Q: The target is a DUF4214 domain-containing protein from Pseudomonadota, or possibly one domain of it.

Target sequence: MATAESISLAQQMYVAYYGRPADPAGLDFWATKFDESDDLTQALSAFGASAEYTDNFGSMTNADLITNLYQQMFNRAPETDGLDFYTARLDSGEATLASIAKQIADGA

Starting antibody Fv, with heavy (HC) and light (LC) chains each numbered sequentially: VH: EVQLVESGGGLVQPGGSLRLSCATSGYTSDKAFIHWMRQAPGKGLEWVAGIFIENDIISHNQRFMDRFTISVDKSTSTAYMQMNSLRAEDTAVYYCARIALVQVNGIPKLEQVWGQGTLVTVSS VL: DIQMTQSPSSLSASVGDRVTITCRASQDIDYLLNWYQQKPGKAPKLLIYYASSLQSGVPSRFSGSGSGTDYTLTISSLQPEDFATYYCQQTYDTPYTFGQGTKVEIK

Co-folded model of the target and the binder:
């Protein structure tokens, strides 16, 4: 059984990328992946490169991902300095989306 | 093949200043952090500061930010650390390291490269 | 600041032994942990990032595991070239602190 944190993150990614909750199979798959590893760069690529996303929106940038997380978690846009900082950490690969989401959640 | 070379170390009296350079050679992306670490003789590692090359976003260790400042010149692929008001306890080997994502056969992987270090000695 | 407590501070082992080094963070660092190897007179070399991801060119006898506050580096069969000092580092929140190191000596 995947952890509540990983389930929450998977649902947040589905809403951010697809505008819908995860289906049961997608939820189980990605929540399990997030429990097993914090190497999320492949997950970010998979969500942004999927036919469902690219058919509707094109690839999502890391800045878009951070913005969507803030909207889902806090119903507000991030401050520019916070957005730029977290985006830099994602772009360089020194942080993961999951760790940034937790860091943002913990700071609220 | 990415390589980093630090320079600018040397002997300086307490209260003095030095400017360290971290020159990057080979193919590089601006979507990278350059970090400075230091290691006092016989001691462990300490993170000093980092800068994102693309837009100059800086992360500081608060311990040093009143005396050490960092910058990057994208046109020469060189990062700098200006160290002021140096003290004996700042004696260390200073390393720079570059962190970026690269693609290996379409799979993103972390690339982290360190320089050889440059020795700073602060002594009367 | 997030403190990283590394243990043991040193160990002696024979070639072929399984070696385990632990690193405890003072708070949850959510897998943002690196492991480094450093030989005398050389710069540190990254072995493991994101707690468990093996860096390119690092032998598969090295592995990382853990979550939350507790992380482990394992060398499954110690080789003569593994004689070095090992450091963990958290990159979750600034300052990005290191453990104090573990010196691995070959008997």
């Amino acid at each position: 059984m995947a952890t509540a944190e990983s389930i929450s993150l998977a649902q947040q990614m589905y809403v951010a990328y697809y505008g819908r909750p995860a289906d049961p199979a997608g939820l189980d798959f990605w929540a399990t992946k997030f429990d097993e590893s914090d190497d999320l760069t492949q997950a970010l690529s998979a969500f942004g490169a999927s036919a469902e996303y690219t058919d509707n929106f094109g690839s999502m940038t890391n800045a878009d991902l951070i913005t969507n997380l803030y909207q889902q978690m806090f119903n507000r846009a991030p401050e520019t300095d916070g957005l730029d900082f977290y985006t830099a950490r994602l772009d360089s690969g020194e942080a993961t989306l999951a760790s940034i989401a937790k860091q943002i959640a913990d700071g609220a | 093949e990415v390589q980093l070379v630090e320079s600018g170390g040397g002997l300086v009296q307490p209260g003095g200043s030095l400017r360290l350079s971290c020159a990057t050679s080979g193919y590089t992306s601006d979507k990278a952090f350059i970090h400075w670490m230091r290691q006092a003789p016989g001691k462990g590692l300490e993170w000093v500061a980092g800068i994102f090359i693309e837009n100059d976003i800086i992360s500081h260790n608060q311990r040093f930010m009143d005396r050490f400042t960092i910058s990057v010149d994208k046109s020469t692929s060189t990062a700098y650390m200006q160290m002021n008001s140096l003290r004996a306890e700042d004696t260390a080997v200073y390393y720079c390291a570059r962190i970026a994502l690269v693609q290996v056969n379409g799979i993103p992987k972390l690339e982290q490269v360190w320089g050889q270090g440059t020795l700073v000695t602060v002594s009367s | 600041d997030i403190q990283m407590t590394q243990s043991p501070s040193s160990l002696s082992a024979s070639v072929g032994d399984r070696v385990t080094i632990t690193c405890r963070a003072s708070q949850d660092i959510d897998y943002l942990l690196n492991w480094y190897q450093q030989k005398p007179g050389k710069a540190p070399k990254l072995l493991i990032y994101y707690a468990s991801s093996l860096q390119s060119g690092v032998p598969s006898r090295f592995s990382g595991s853990g979550s939350g506050t507790d992380y482990t580096l394992t060398i499954s069969s110690l080789q003569p070239e593994d004689f070095a000092t090992y450091y963990c580092q958290q990159t979750y929140d600034t300052p990005y602190t290191f453990g104090q190191g573990t010196k691995v000596e070959i008997k």

A: Every structure and outcome here is a computed prediction, untested by experiment.

Q: Is the variant with HC K31->Q, HC L101->N and LC D30->L a poorer binder than the starting design?

A: No, it is predicted to be equivalent. HC 31 in CDR-H1 loses its salt bridge to target D91, and HC 101 in CDR-H3 keeps its backbone hydrogen bond to target S92 but stops packing against it. LC L30 in CDR-L1 reaches target L9, and new LC hydrogen bonds form elsewhere. Gains and losses may cancel, and the starting design stays.

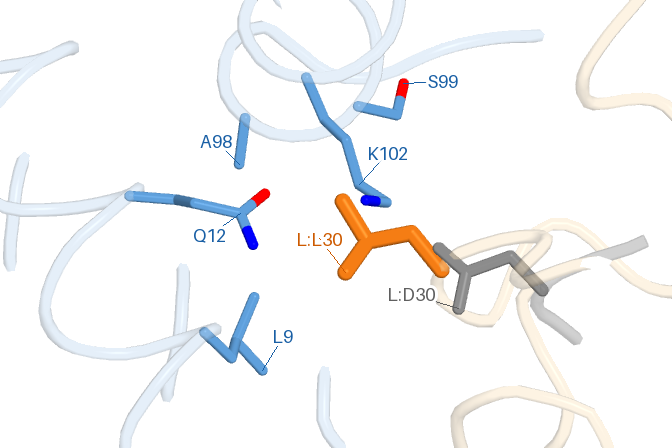
LC D30->L, with the old side chain gray, the new one orange, and target L9, Q12, S99 and K102 blue. Dashes in these pictures mark polar contacts in a single prediction; the text follows the consensus of the predictions, so the two can differ.

Q: Is HC F33->Y with HC F52->R and HC L110->N something I'd regret ordering?

A: Probably; predicted binding gets much worse. Both phenylalanines, in CDR-H1 and CDR-H2, lie against target A88 and S92, while HC L110 in CDR-H3 covers target G93. More polar replacements may suit these surfaces badly, but the variant cannot be placed reliably on the target, and no single substitution can be blamed.

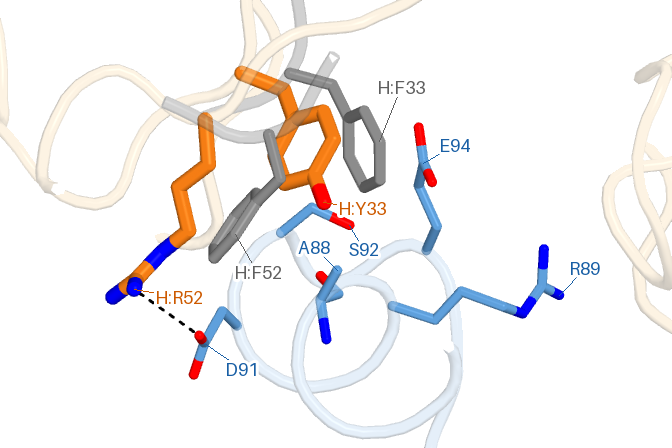
HC F33->Y and HC F52->R with target A88, R89, D91, S92 and E94.

Q: Is the variant with HC F33->W, HC P108->L and HC L110->R an improvement?

A: Yes, a predicted improvement, and all three carry forward. Tryptophan offers a larger ring and a hydrogen-bond donor: HC W33 trades packing on target R89 and S92 for contact with F85 and hydrogen bonds to S92 and the A88 backbone. In CDR-H3, HC L108 rests on target T41, which proline only grazes, and HC R110 bonds to the target G93 backbone. This variant cannot separate their contributions.

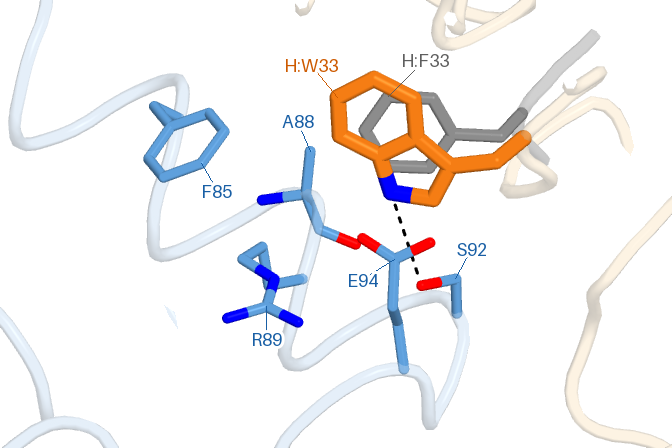
HC F33->W with target F85, A88, R89, S92 and E94.

Q: Is HC L101->Y harmful or helpful?

A: Very harmful, the prediction suggests. Tyrosine keeps leucine's backbone bond to target S92 and its packing on S92 and G93, and even adds D91. The contacts don't explain the drop, though the ring may be too bulky for this spot.

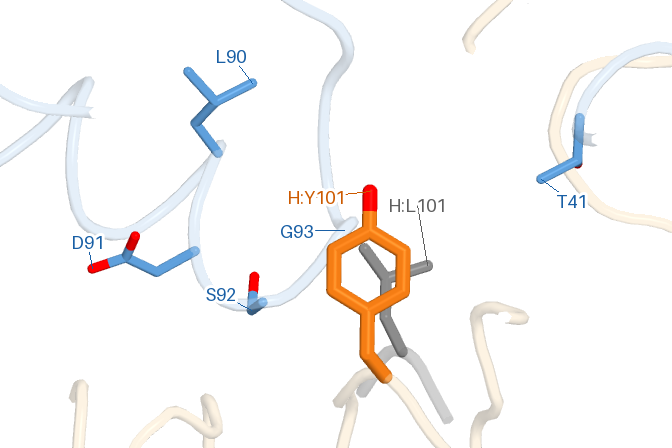
HC L101->Y with target D91, S92 and G93.

Q: Which direction does binding move with HC G106->F, in CDR-H3?

A: Downward, as modelled. Neither residue makes lasting contact with the target, but LC S53 loses its hydrogen bond to the target L40 backbone. Glycine's flexibility may let the loop take a shape that suits the wider interface.

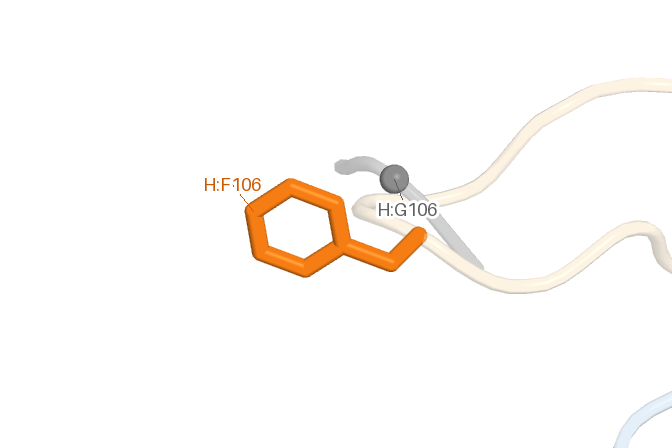
HC G106->F, with no target residue near enough to be drawn.

Q: Relative to the best design so far, would HC I99->V raise or lower binding?

A: Neither; predicted binding is about the same, so isoleucine stays. In CDR-H3 it only brushes target S92 and E94. Valine packs against E94, as HC H35 now does, but LC Y96 loses a hydrogen bond to target R89, perhaps an even trade.

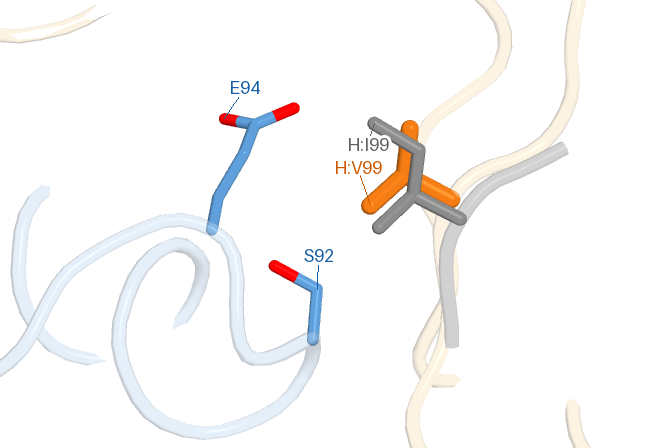
HC I99->V with target S92 and E94.

Q: Is the HC R110->Y variant a poorer binder than the best design so far?

A: No, it is predicted to bind better, and tyrosine is kept. Arginine's hydrogen bond to the target G93 backbone goes, but the packing remains, and a flat ring plausibly suits the surface a glycine leaves open. Neighbors gain too: HC W33 bonds to target E94, HC I99 packs against it, and the HC L108 backbone bonds to target Q42.

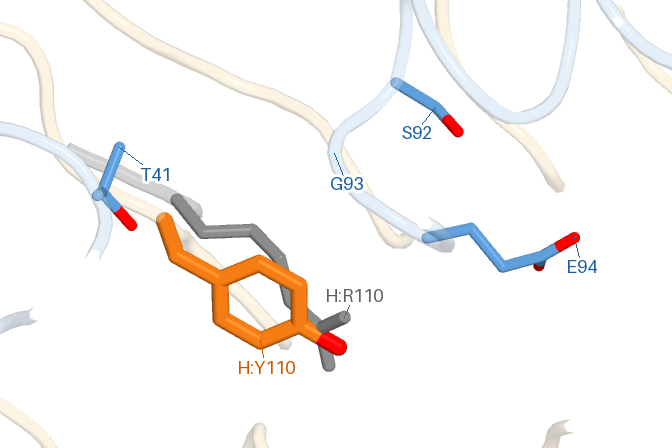
HC R110->Y with target T41, S92, G93 and E94.

Q: Would I regret ordering HC A100->S?

A: No, it improves predicted binding and joins the best design so far. Both residues make only glancing contact with target S92, so the contacts offer no explanation. The hydroxyl might steady CDR-H3, but that is a guess.

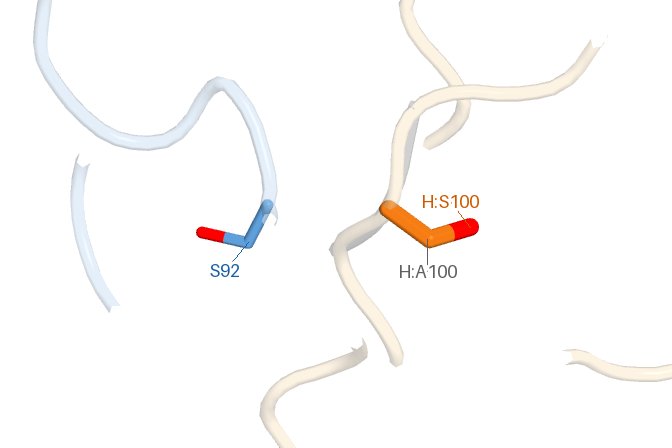
HC A100->S with target S92.

Q: Is HC L101->I an improvement over the best design so far?

A: No, it's a predicted step backward, although the backbone bond to target S92 and the packing on S92 and G93 persist. Shape may be the reason: isoleucine branches right beside the backbone, whereas leucine and the asparagine tolerated in the first variant branch one carbon further out.

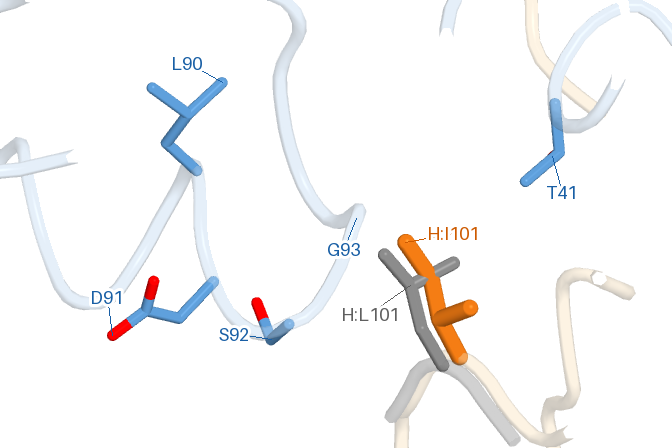
HC L101->I with target D91, S92 and G93.

Q: Is reverting HC W33->F harmful or helpful?

A: Harmful, going by the prediction. Phenylalanine regains target R89 but loses the packing on F85 and the hydrogen bonds to S92 and the A88 backbone. This isolates tryptophan's value, which probably comes from both its size and its ring NH.

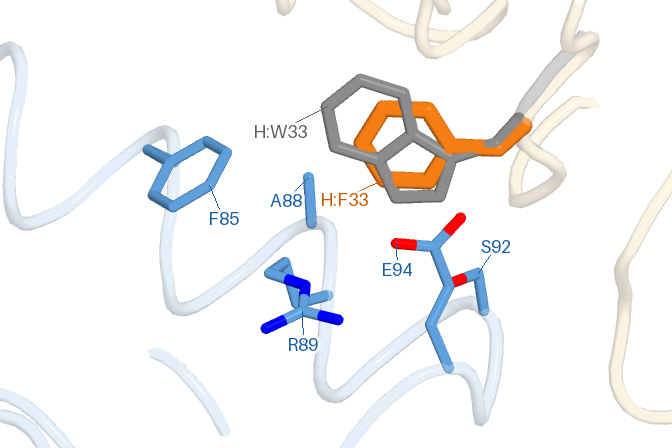
HC W33->F with target F85, A88, R89, S92 and E94.

Q: Which way does binding move with HC L101->I, HC Q112->S and LC Q55->E together?

A: Steeply downward in the prediction. HC 101 keeps its contacts, and HC 112 in CDR-H3 and LC 55 in CDR-L2 have no stable ones before or after. Yet LC D30 loses its hydrogen bond to target Q12, and LC Y49 its bonds to target D39 and T41. Isoleucine alone costs less, so the other substitutions probably add harm, perhaps by shifting the LC.

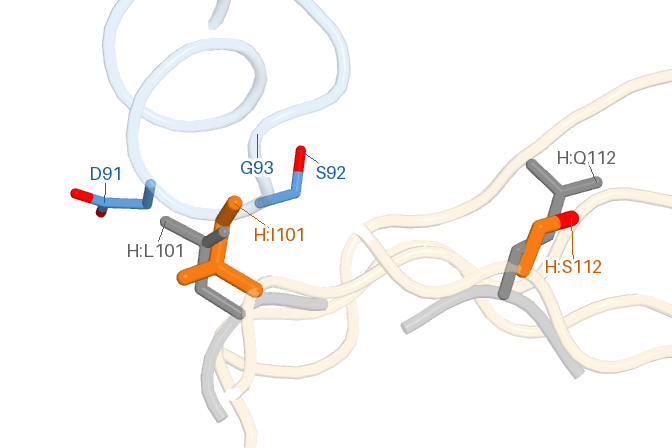
HC L101->I and HC Q112->S with target D91, S92 and G93, the old binder overlaid on the new pose.

Q: Would LC D28->R, in CDR-L1, be expected to raise or lower binding?

A: Lower it greatly, most likely. Aspartate forms a salt bridge with target K102; arginine pairs with target D106 instead. LC D30 and LC Y49 also lose their bonds to target Q12 and D39. Reversing the charge beside a lysine seems to displace the binder, and the new bridge doesn't compensate.

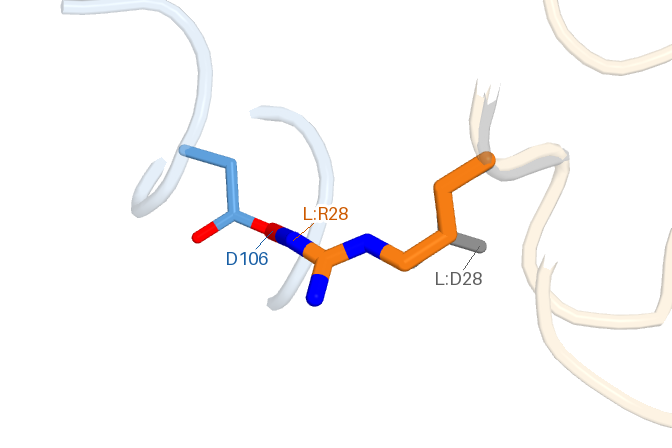
LC D28->R with target D106, the old binder overlaid on the new pose.

Q: Is the LC S53->K variant a poorer binder than the best design so far?

A: Yes, it is predicted to be far poorer. This CDR-L2 serine sits against target D39 and hydrogen-bonds to the L40 backbone. Lysine holds no contact despite the acidic patch, and the LC D30 and LC Y49 hydrogen bonds disappear. The site probably needs a short side chain more than a positive charge.

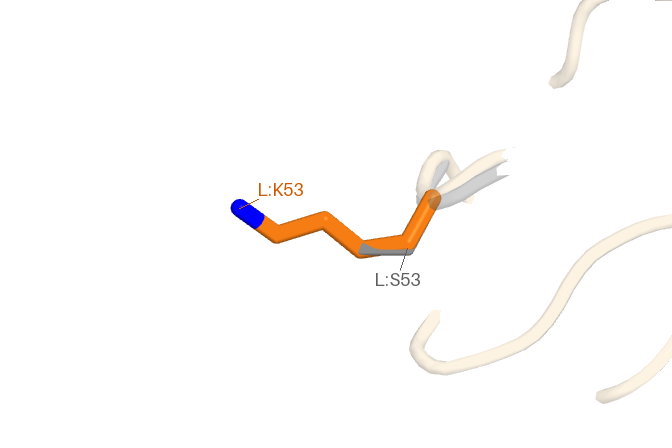
LC S53->K, the old binder overlaid on the new pose, with no target residue near enough to be drawn.

Q: Is HC L101->G with LC S53->R and LC Y92->L something I'd regret ordering?

A: Probably; computed binding falls sharply. HC G101 keeps only its backbone bond to target S92, and LC R53, like lysine, finds no steady partner. In CDR-L3, LC L92 keeps its backbone bonds to target R89 and Q103 but loses tyrosine's packing on Q103 and its bond to that residue's backbone. Any of the three could contribute.

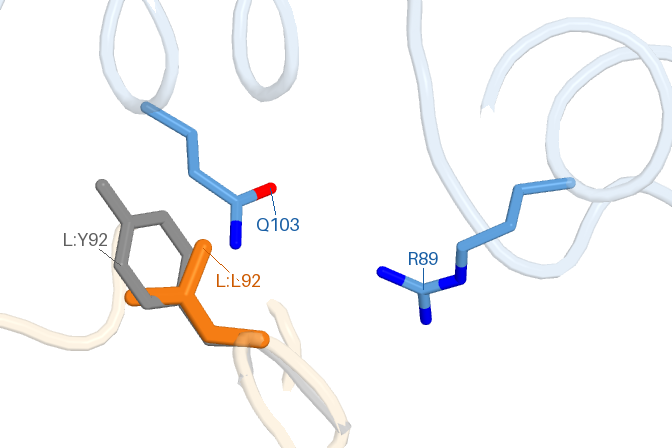
LC Y92->L with target R89 and Q103, the old binder overlaid on the new pose.

Q: Is LC Y92->S alone an improvement?

A: No, it's a large step backward in the model. Of tyrosine's contacts, only the bond from its backbone to target Q103 survives, and LC D28 stops packing on target K102. Serine has a hydroxyl too, but presumably lacks the reach and surface that the ring provides.

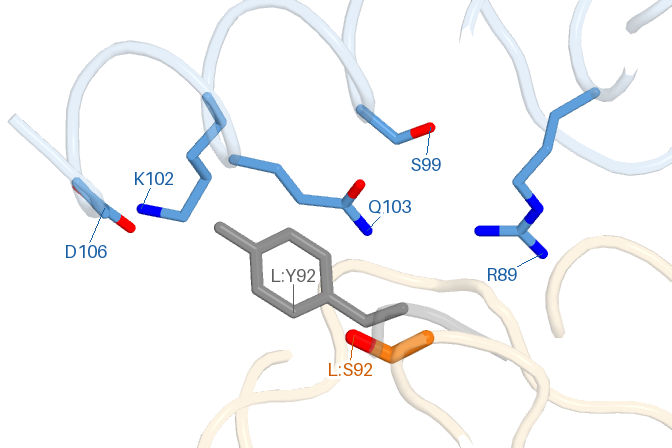
LC Y92->S with target R89, K102 and Q103.

Q: Is LC Y31->H, in CDR-L1, harmful or helpful?

A: Harmful, the model indicates. Tyrosine only skims target L9 and Q12, and histidine only E5. The losses lie elsewhere: LC Y49 with target T41, LC Y50 with target L44, and LC L54 with the target D38 backbone. The larger ring may help position these neighbors.

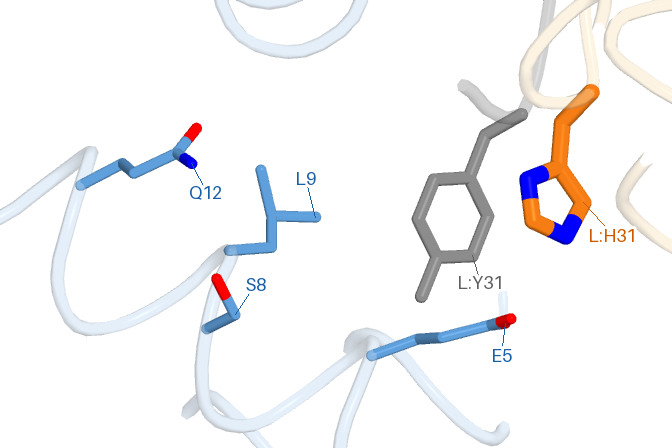
LC Y31->H with target E5, L9 and Q12.

Q: Which design comes out best overall?

A: The one carrying HC F33->W, A100->S, P108->L and L110->Y (by way of arginine), with the LC unchanged. It is predicted to bind far better than the start, with a confidently modelled interface.

Its sequence: VH: EVQLVESGGGLVQPGGSLRLSCATSGYTSDKAWIHWMRQAPGKGLEWVAGIFIENDIISHNQRFMDRFTISVDKSTSTAYMQMNSLRAEDTAVYYCARISLVQVNGILKYEQVWGQGTLVTVSS VL: DIQMTQSPSSLSASVGDRVTITCRASQDIDYLLNWYQQKPGKAPKLLIYYASSLQSGVPSRFSGSGSGTDYTLTISSLQPEDFATYYCQQTYDTPYTFGQGTKVEIK

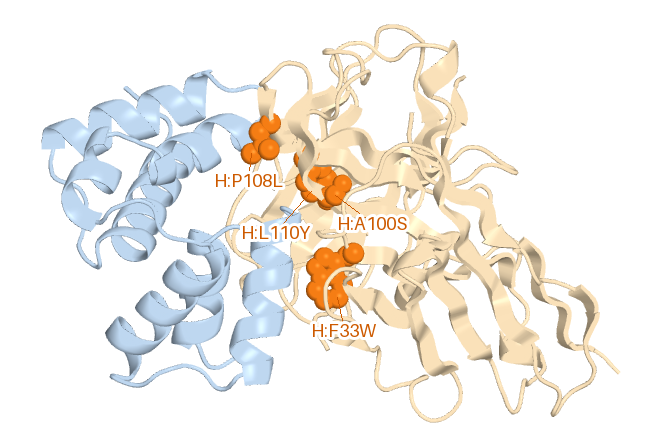
The final complex, with the target pale blue, the binder pale orange and side chains that differ from the start as orange spheres.

Q: What does this target want from a binder?

A: Around target F85 to E94, the predictions favor tryptophan at HC 33 for packing plus hydrogen bonding, tyrosine at HC 110 over G93, and leucine at HC 101 against S92. Serine at HC 100 helps for unclear reasons, while leucine at HC 108, against target T41, is never assessed alone.

On the LC, they favor an acidic residue at 28 facing target K102, tyrosine at 92 against target Q103, and a small serine at 53 beside target D39 and L40. The hydrogen bonds from framework LC Y49 to target D39 and T41 look worth preserving, since several poorer variants lose one or both.

They disfavor long positive side chains at LC 28 and 53, and tyrosine or isoleucine at HC 101. They also favor keeping HC G106 and LC Y31, which seem to support the interface despite little or no direct contact.